The target is the ribonuclease P protein component from the Patescibacteria group.

Target sequence: MFAQKNRLTKDKEFENVFKNGRSSYDKIIGLKITKNGLDYSRFGVLVSNKISKKAVARNKIKRRVRAVIEKIGLDLKPGYDCVAITLAPILERTYQDMEKSLVKHFKKLKTLKQ

Starting nanobody, numbered sequentially along the chain: QVQLQESGGGLVQPGGSLRLSCAASGFDIDHAFLSWVRQAPGEGREWVSYILLAYGKIYYADSVKGRFTIARDNVKNTLYLLMDSLKSDDTAVYYCAREDGSGGIDTYTFRGFVWGQGTQVTVSS

Predicted starting complex, target first:
């Protein structure tokens, strides 16, 4: 679990990522990233009611996506604000599918250390 | 195939109103990163609004806040830009755009977008 400083929590922070960020997405996850001017990165995960009406299911997806991002974050360049935006087909995907998607997105956006 | 078609532009007096439409085909507008972008004569492109409908995230440029509003019709798969209190500075070609999902998309450079043909809005003074 990321420390509280590594979480996007404020509407202005999300707004900045959406307005200024670069994007990569596939059928299950979109990723938006922008530089934040800090010496550490921050992350947000969005799960829509359109994916599932059940709060338990949405929280499970959110927890899994966060776990993948925490793993990838060890290899991420510092100083990025990142928002992962889940899409409807993610409901039927595995942890490995989510990891493959997010690694591909972070690579395409040139945010990995090496 | 992903396509966007704008309509609803026209000539209007200052203080007037227009509704622009962006009819989408080949994708669900609720599952896409959408934008309204405008380009005035002799100017670069200026983003007007950034929209992610499924999450209720709608952001407006400061120049249009309080005057422009996003709406939608999911049955028609159509995004709307409701424009009120129009000014001469709002004269531009208005585009609806979708991020194409290829990666490396940048909203400052407008790289990596699928664009509609645009619709002209003219506010006569």
């Amino acid at each position: 679990m990321f420390a509280q400083k590594n979480r996007l929590t404020k509407d202005k922070e999300f707004e900045n990522v959406f307005k200024n960020g670069r994007s990569s997405y596939d059928k299950i996850i979109g990723l938006k990233i922008t530089k934040n001017g800090l010496d550490y990165s921050r992350f947000g995960v969005l799960v829509s009611n359109k994916i599932s009406k059940k709060a338990v299911a949405r929280n499970k997806i959110k927890r899994r996506v966060r776990a993948v991002i925490e793993k990838i974050g060890l290899d991420l360049k510092p100083g990025y604000d990142c928002v992962a935006i889940t899409l409807a087909p993610i409901l039927e995907r595995t942890y490995q599918d989510m990891e493959k998607s997010l690694v591909k997105h972070f690579k395409k956006l040139k945010t990995l250390k090496q | 195939q992903v396509q966007l078609q704008e309509s609803g532009g026209g000539l209007v007096q200052p203080g007037g109103s227009l509704r622009l439409s962006c009819a989408a085909s080949g994708f669900d507008i609720d599952h896409a990163f959408l934008s309204w972008v405008r380009q005035a004569p002799g100017e670069g492109r200026e983003w007007v609004s950034y929209i992610l409908l499924a999450y209720g995230k709608i952001y407006y440029a400061d120049s249009v806040k309080g005057r422009f509003t996003i709406a939608r019709d999911n049955v028609k798969n159509t995004l709307y830009l409701l424009m009120d209190s129009l000014k001469s500075d709002d004269t531009a070609v208005y585009y609806c755009a979708r991020e194409d999902g290829s990666g490396g998309i940048d909203t400052y450079t407008f790289r990596g977008f699928v664009w509609g043909q645009g619709t002209q809005v003219t506010v006569s003074s």

All structures and changes in binding described here are computed predictions, not laboratory measurements.

## Round 1: G104I

With G104I in CDR3, predicted affinity rises sharply over the starting design, and the variant becomes the incumbent. The glycine makes a backbone hydrogen bond with target S23, whereas the isoleucine packs against target K108. Neighboring contacts also shift: binder E99 moves its hydrogen bond from target S23 to Y25, binder I105 meets that same tyrosine, and binder T107 pairs backbones with target G21. Added nonpolar surface and a less flexible loop may together outweigh some packing lost by binder F33 and L52.

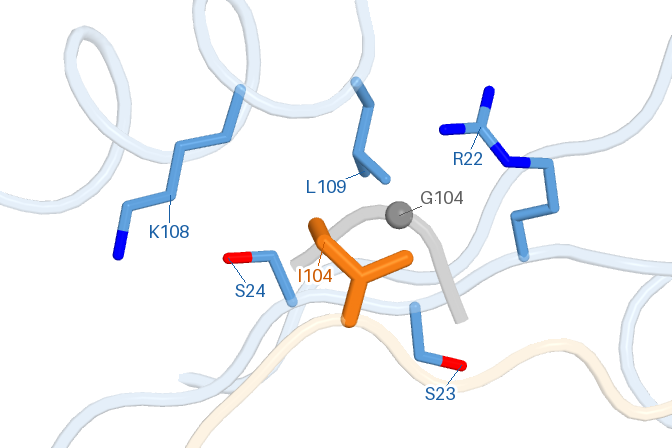
G104I near target R22, S23, K108 and L109, with the old residue in gray, the new one in orange and target residues in blue. Dashes in these pictures mark polar contacts in a single prediction; the text counts only contacts that most of the models share.

## Round 2: E99W

E99W in CDR3 makes predicted affinity fall steeply, so the incumbent stays. The glutamate forms a hydrogen bond with target Y25 and a salt bridge with target K32. The variant cannot be placed reliably on the target, but a bulky, neutral tryptophan would forfeit the charge pairing and might crowd the site.

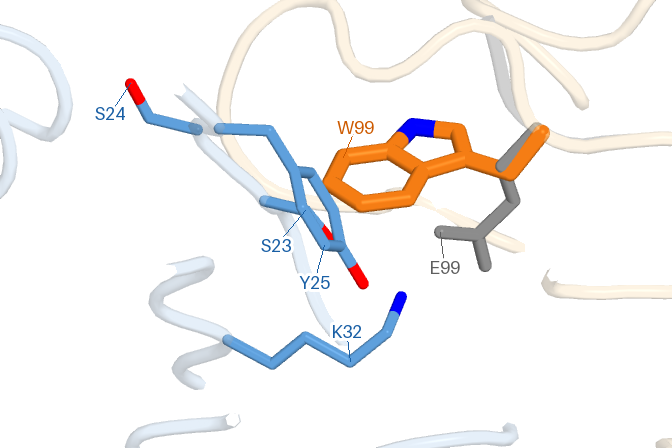
E99W overlaid on the earlier design's pose, with target S23, Y25 and K32.

## Round 3: A54T/T107L

A54T/T107L alters CDR2 and CDR3, and predicted affinity falls far below the incumbent's. Beforehand, the binder's A54 backbone bonds to target S48, while T107 touches target K19 and hydrogen-bonds to the target backbone at F18 and G21. Leucine lacks threonine's hydroxyl, a plausible cost, but the variant's pose is uncertain and neither substitution is tested alone.

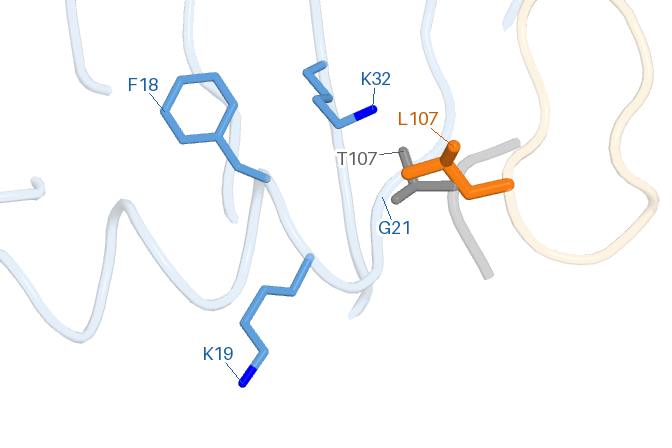
T107L with target F18, K19, G21 and K32.

## Round 4: Y108R

After Y108R in CDR3, predicted affinity rises, and the substitution is carried forward. The tyrosine only grazes target K19 and G21, while the arginine lies against target N20. No salt bridge appears, so the benefit may come from a long, flexible, polar side chain fitting this helix end better than a rigid ring.

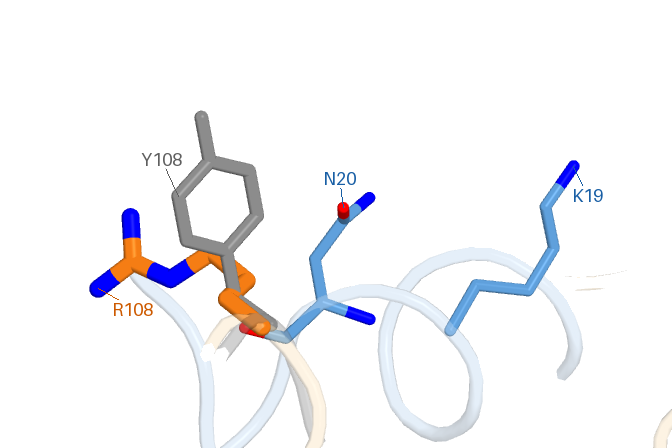
Y108R beside target K19 and N20.

## Round 5: Y55M

Y55M in CDR2 lowers predicted affinity and is not kept. The tyrosine rests on target L46, V47, S48 and I85 and hydrogen-bonds to the backbone of target T86. Methionine retains only the S48 and I85 contacts, suggesting that hydrophobicity alone cannot replace a broad ring bearing a polar group.

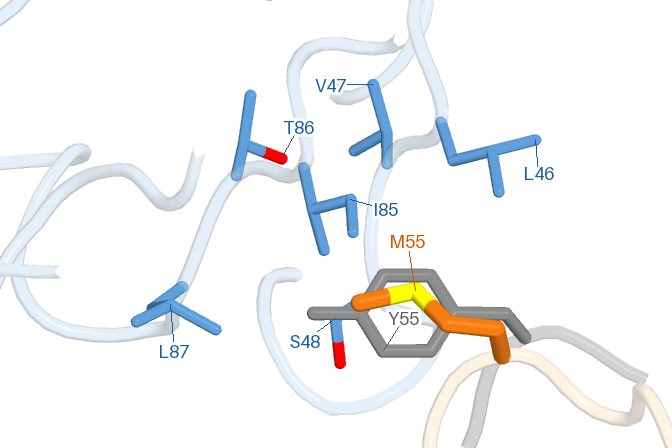
Y55M among target L46, V47, S48, I85 and T86.

## Round 6: E99L/I104Y

When CDR3 carries E99L/I104Y, predicted affinity falls, and the incumbent stands. Leucine gives up the glutamate's bonds to target Y25 and K32 and merely brushes Y25; binder Y50 also loses its bond to K32. At binder position 104, tyrosine trades contact with target K108 for R22 and L109. The lost polar bonds may outweigh packing gained elsewhere, though the two substitutions cannot be separated.

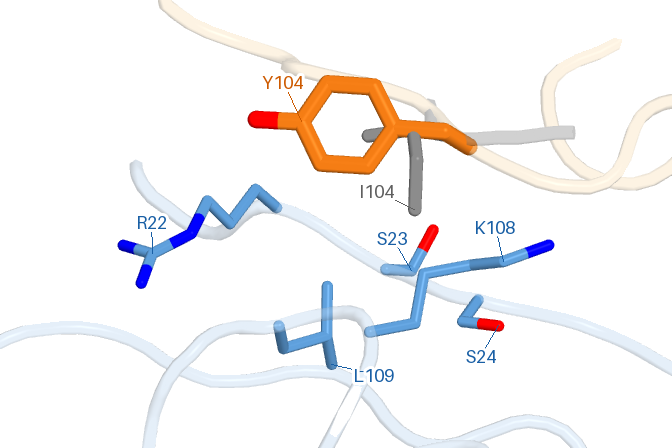
I104Y with target R22, S23, K108 and L109.

## Round 7: Y55V

With Y55V in CDR2, predicted affinity falls, and tyrosine is retained. Valine still reaches target L46 and S48 but loses V47, I85 and the hydrogen bond to T86. The short, branched side chain seems unable to span these two target segments.

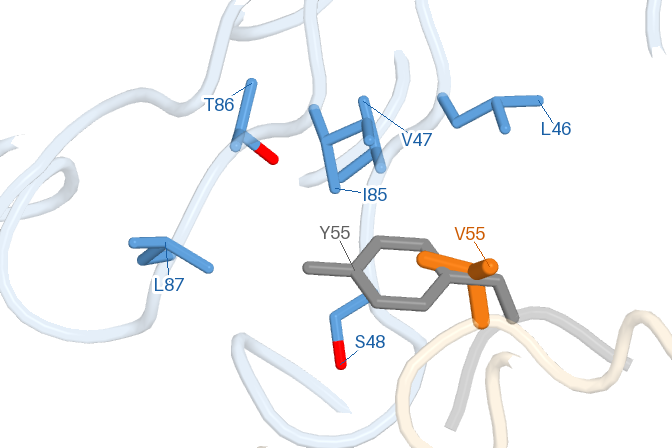
Y55V among target L46, V47, S48, I85 and T86.

## Round 8: Y55H

Y55H leaves predicted affinity about level, and the incumbent remains. Histidine reproduces the tyrosine's packing on target L46, V47, S48 and I85, along with its bond to the T86 backbone. Binder F33, L52 and K57 add some packing without a net benefit. An aromatic ring able to donate a hydrogen bond appears to be what this CDR2 position needs.

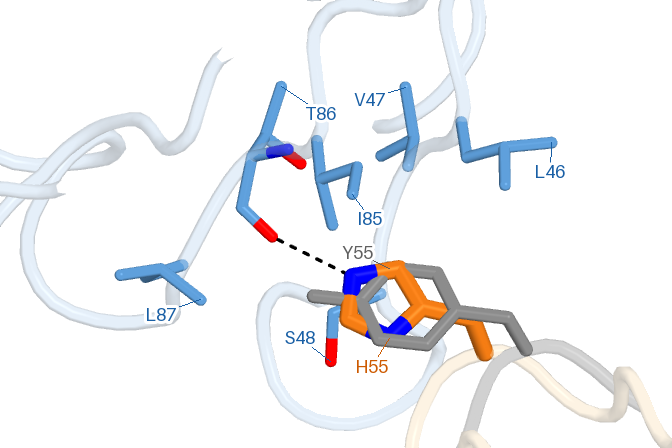
Y55H among target L46, V47, S48, I85 and T86.

## Round 9: A54V/T107R

A54V/T107R, in CDR2 and CDR3, brings a fall in predicted affinity and is set aside. Valine keeps the backbone bond to target S48 and touches K50, but loses a backbone bond with N49. Arginine engages target K19 while dropping threonine's bonds to target F18 and G21, and binder R108 leaves target N20. Either substitution could be responsible, since both remove hydrogen bonds to the target backbone.

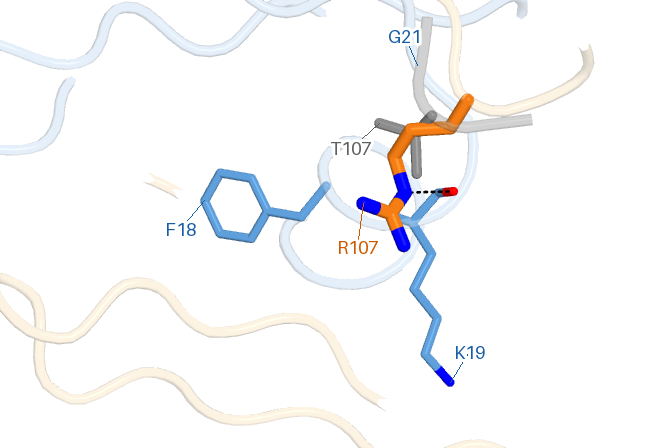
T107R with target F18, K19 and G21.

## Round 10: I105W

For I105W in CDR3, predicted affinity falls below the incumbent's. Isoleucine packs against target Y25 and pairs its backbone with target S23. Tryptophan contacts target S23 and K32 and still hydrogen-bonds to S23, but the backbone pairing and Y25 contact disappear. Its bulk probably disturbs the loop's alignment along the target strand.

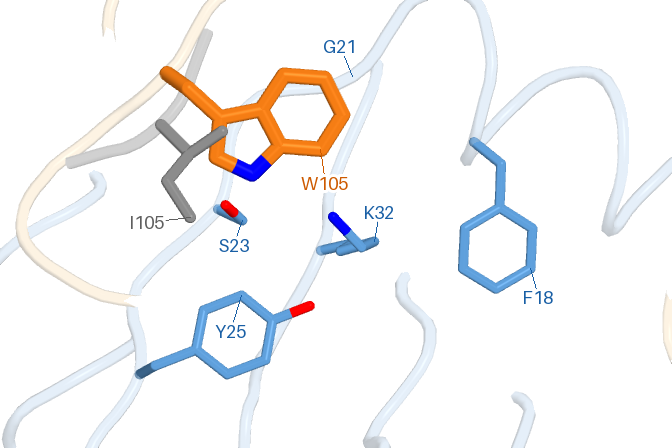
I105W near target S23, Y25 and K32.

## Round 11: Y55T

Y55T in CDR2 produces a large fall in predicted affinity and is rejected. No dependable bound structure emerges. Threonine is probably too short to cover the tyrosine's patch, from target L46 across to I85, or to reach the T86 backbone. The contacts do not explain why it fares worse than the similarly sized valine.

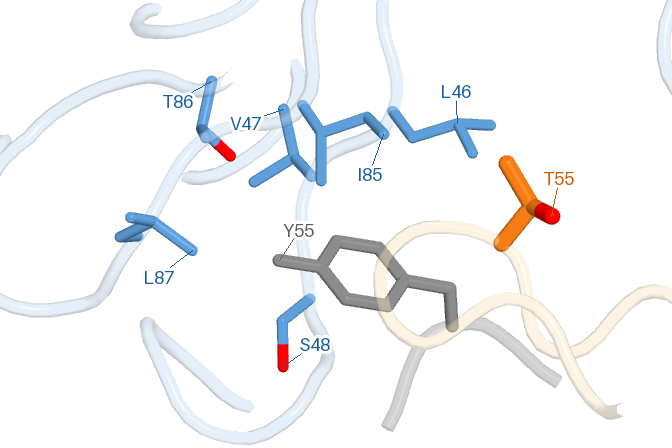
Y55T overlaid on the earlier design's pose, with target L46, V47, S48, I85 and T86.

## Round 12: G101Q

G101Q in CDR3 raises predicted affinity, giving a new incumbent. Glycine scarcely reaches target Y25, whereas glutamine packs against it, and binder F33 gains contact with target K32. The added side chain likely fills unused space beside the target's aromatic ring.

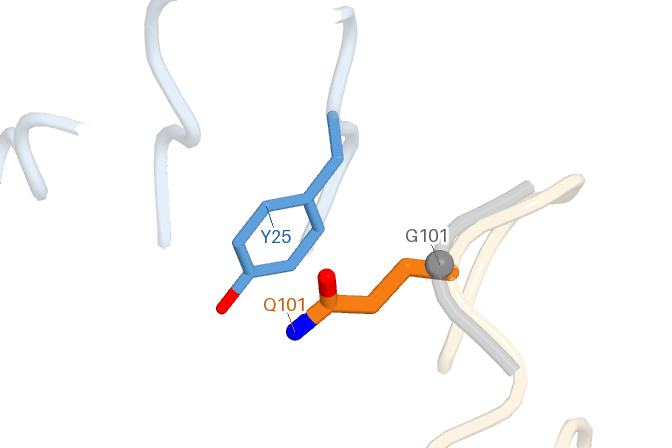
G101Q beside target Y25.

## Round 13: Y50F/D106G

With Y50F/D106G, spanning CDR2 and CDR3, predicted affinity falls sharply, and neither substitution is kept. Phenylalanine preserves packing on target F18 and adds K19, but has no hydroxyl to bond with K32. Glycine loses the aspartate's contact with target R22 and only skims G21. The missing bond, a looser loop or both may be responsible, and a new bond from binder R108 to target N20 does not compensate.

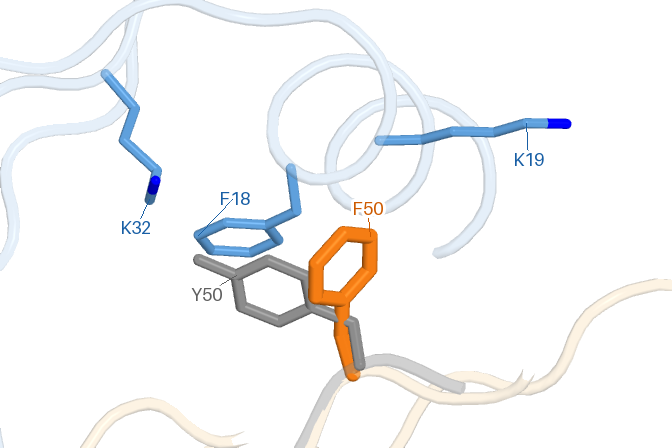
Y50F with target F18, K19 and K32.

## Round 14: D30Y

D30Y in CDR1 leaves predicted affinity essentially unchanged and is not adopted. Tyrosine packs against target K50 as the aspartate does, but the salt bridge goes, as does binder H31's contact with that lysine. This particular charge pair seems to contribute little, or the ring makes up for it.

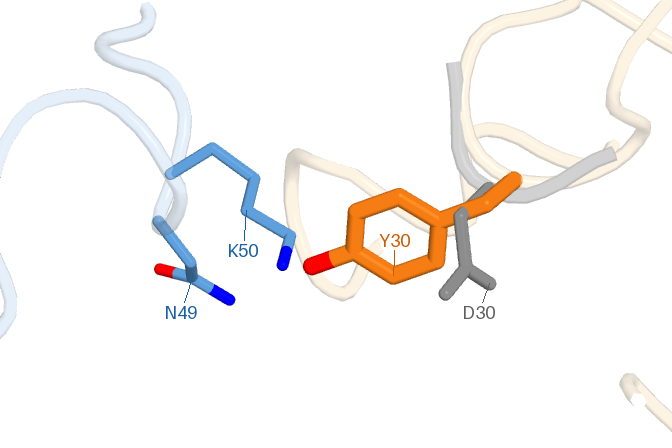
D30Y beside target N49 and K50.

## Round 15: D30E

With D30E at the same position, predicted affinity holds steady, so aspartate stays. Glutamate maintains both the packing and the salt bridge with target K50, whose flexible side chain presumably accommodates the extra length.

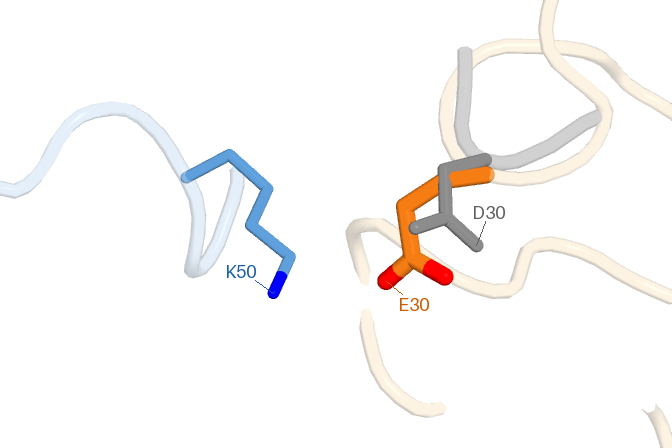
D30E beside target K50.

## Round 16: E99Q

E99Q in CDR3 causes predicted affinity to fall, leaving the incumbent in place. Glutamine still bonds to target Y25, but an ordinary hydrogen bond replaces the salt bridge with target K32. That lysine gains a bond from binder T107 while losing its contacts with binder F33 and Y50. Because glutamine nearly matches glutamate in shape, the result points to the negative charge, consistent with the tryptophan and leucine variants.

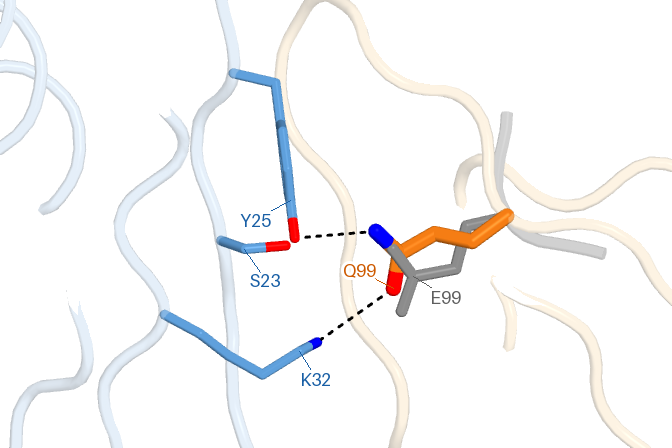
E99Q with target S23, Y25 and K32.

## Round 17: H31D/G103V

H31D/G103V changes CDR1 and CDR3, and predicted affinity rises; both substitutions are kept. Where histidine simply packs against target K50, aspartate forms a salt bridge. Binder D28 also pairs with that lysine, while D30 loses its bridge. Valine, like the glycine before it, has only glancing contact with target S23. The rearranged charges are a plausible cause, but valine could also stiffen CDR3, and the effects are not isolated.

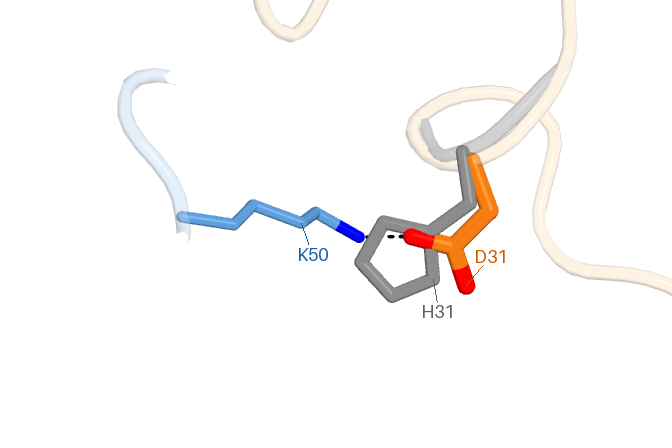
H31D beside target K50.

## Overall design and target preferences

The best design carries H31D/G101Q/G103V/G104I/Y108R. Its predicted affinity is far above the starting design's, and its interface is modelled with confidence.

Final sequence: QVQLQESGGGLVQPGGSLRLSCAASGFDIDDAFLSWVRQAPGEGREWVSYILLAYGKIYYADSVKGRFTIARDNVKNTLYLLMDSLKSDDTAVYYCAREDQSVIIDTRTFRGFVWGQGTQVTVSS

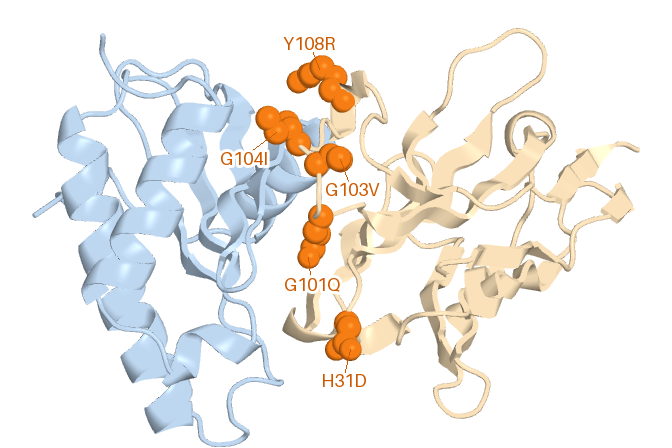
The final complex, with the target in pale blue, the binder in pale orange and side chains that differ from the start as orange spheres.

The predictions favor a binder that meets the target's lysines with acidic or polar groups and fits closely along its backbone. Binder position 99 prefers glutamate, linking target Y25 and K32. Binder position 55 prefers a hydrogen-bonding aromatic ring, tyrosine or histidine, between target L46–S48 and I85–T86. In CDR3, the favored packing places glutamine 101 and isoleucine 105 on target Y25, isoleucine 104 on target K108 and L109, and arginine 108 on target N20.

Paired substitutions give less certain support for keeping binder Y50, A54, D106 and T107, and for combining D31 with V103. Binder position 30 tolerates either acid or tyrosine. The predictions argue against removing the charge at binder position 99, using a short or nonaromatic side chain at 55, and introducing tryptophan's bulk at 105.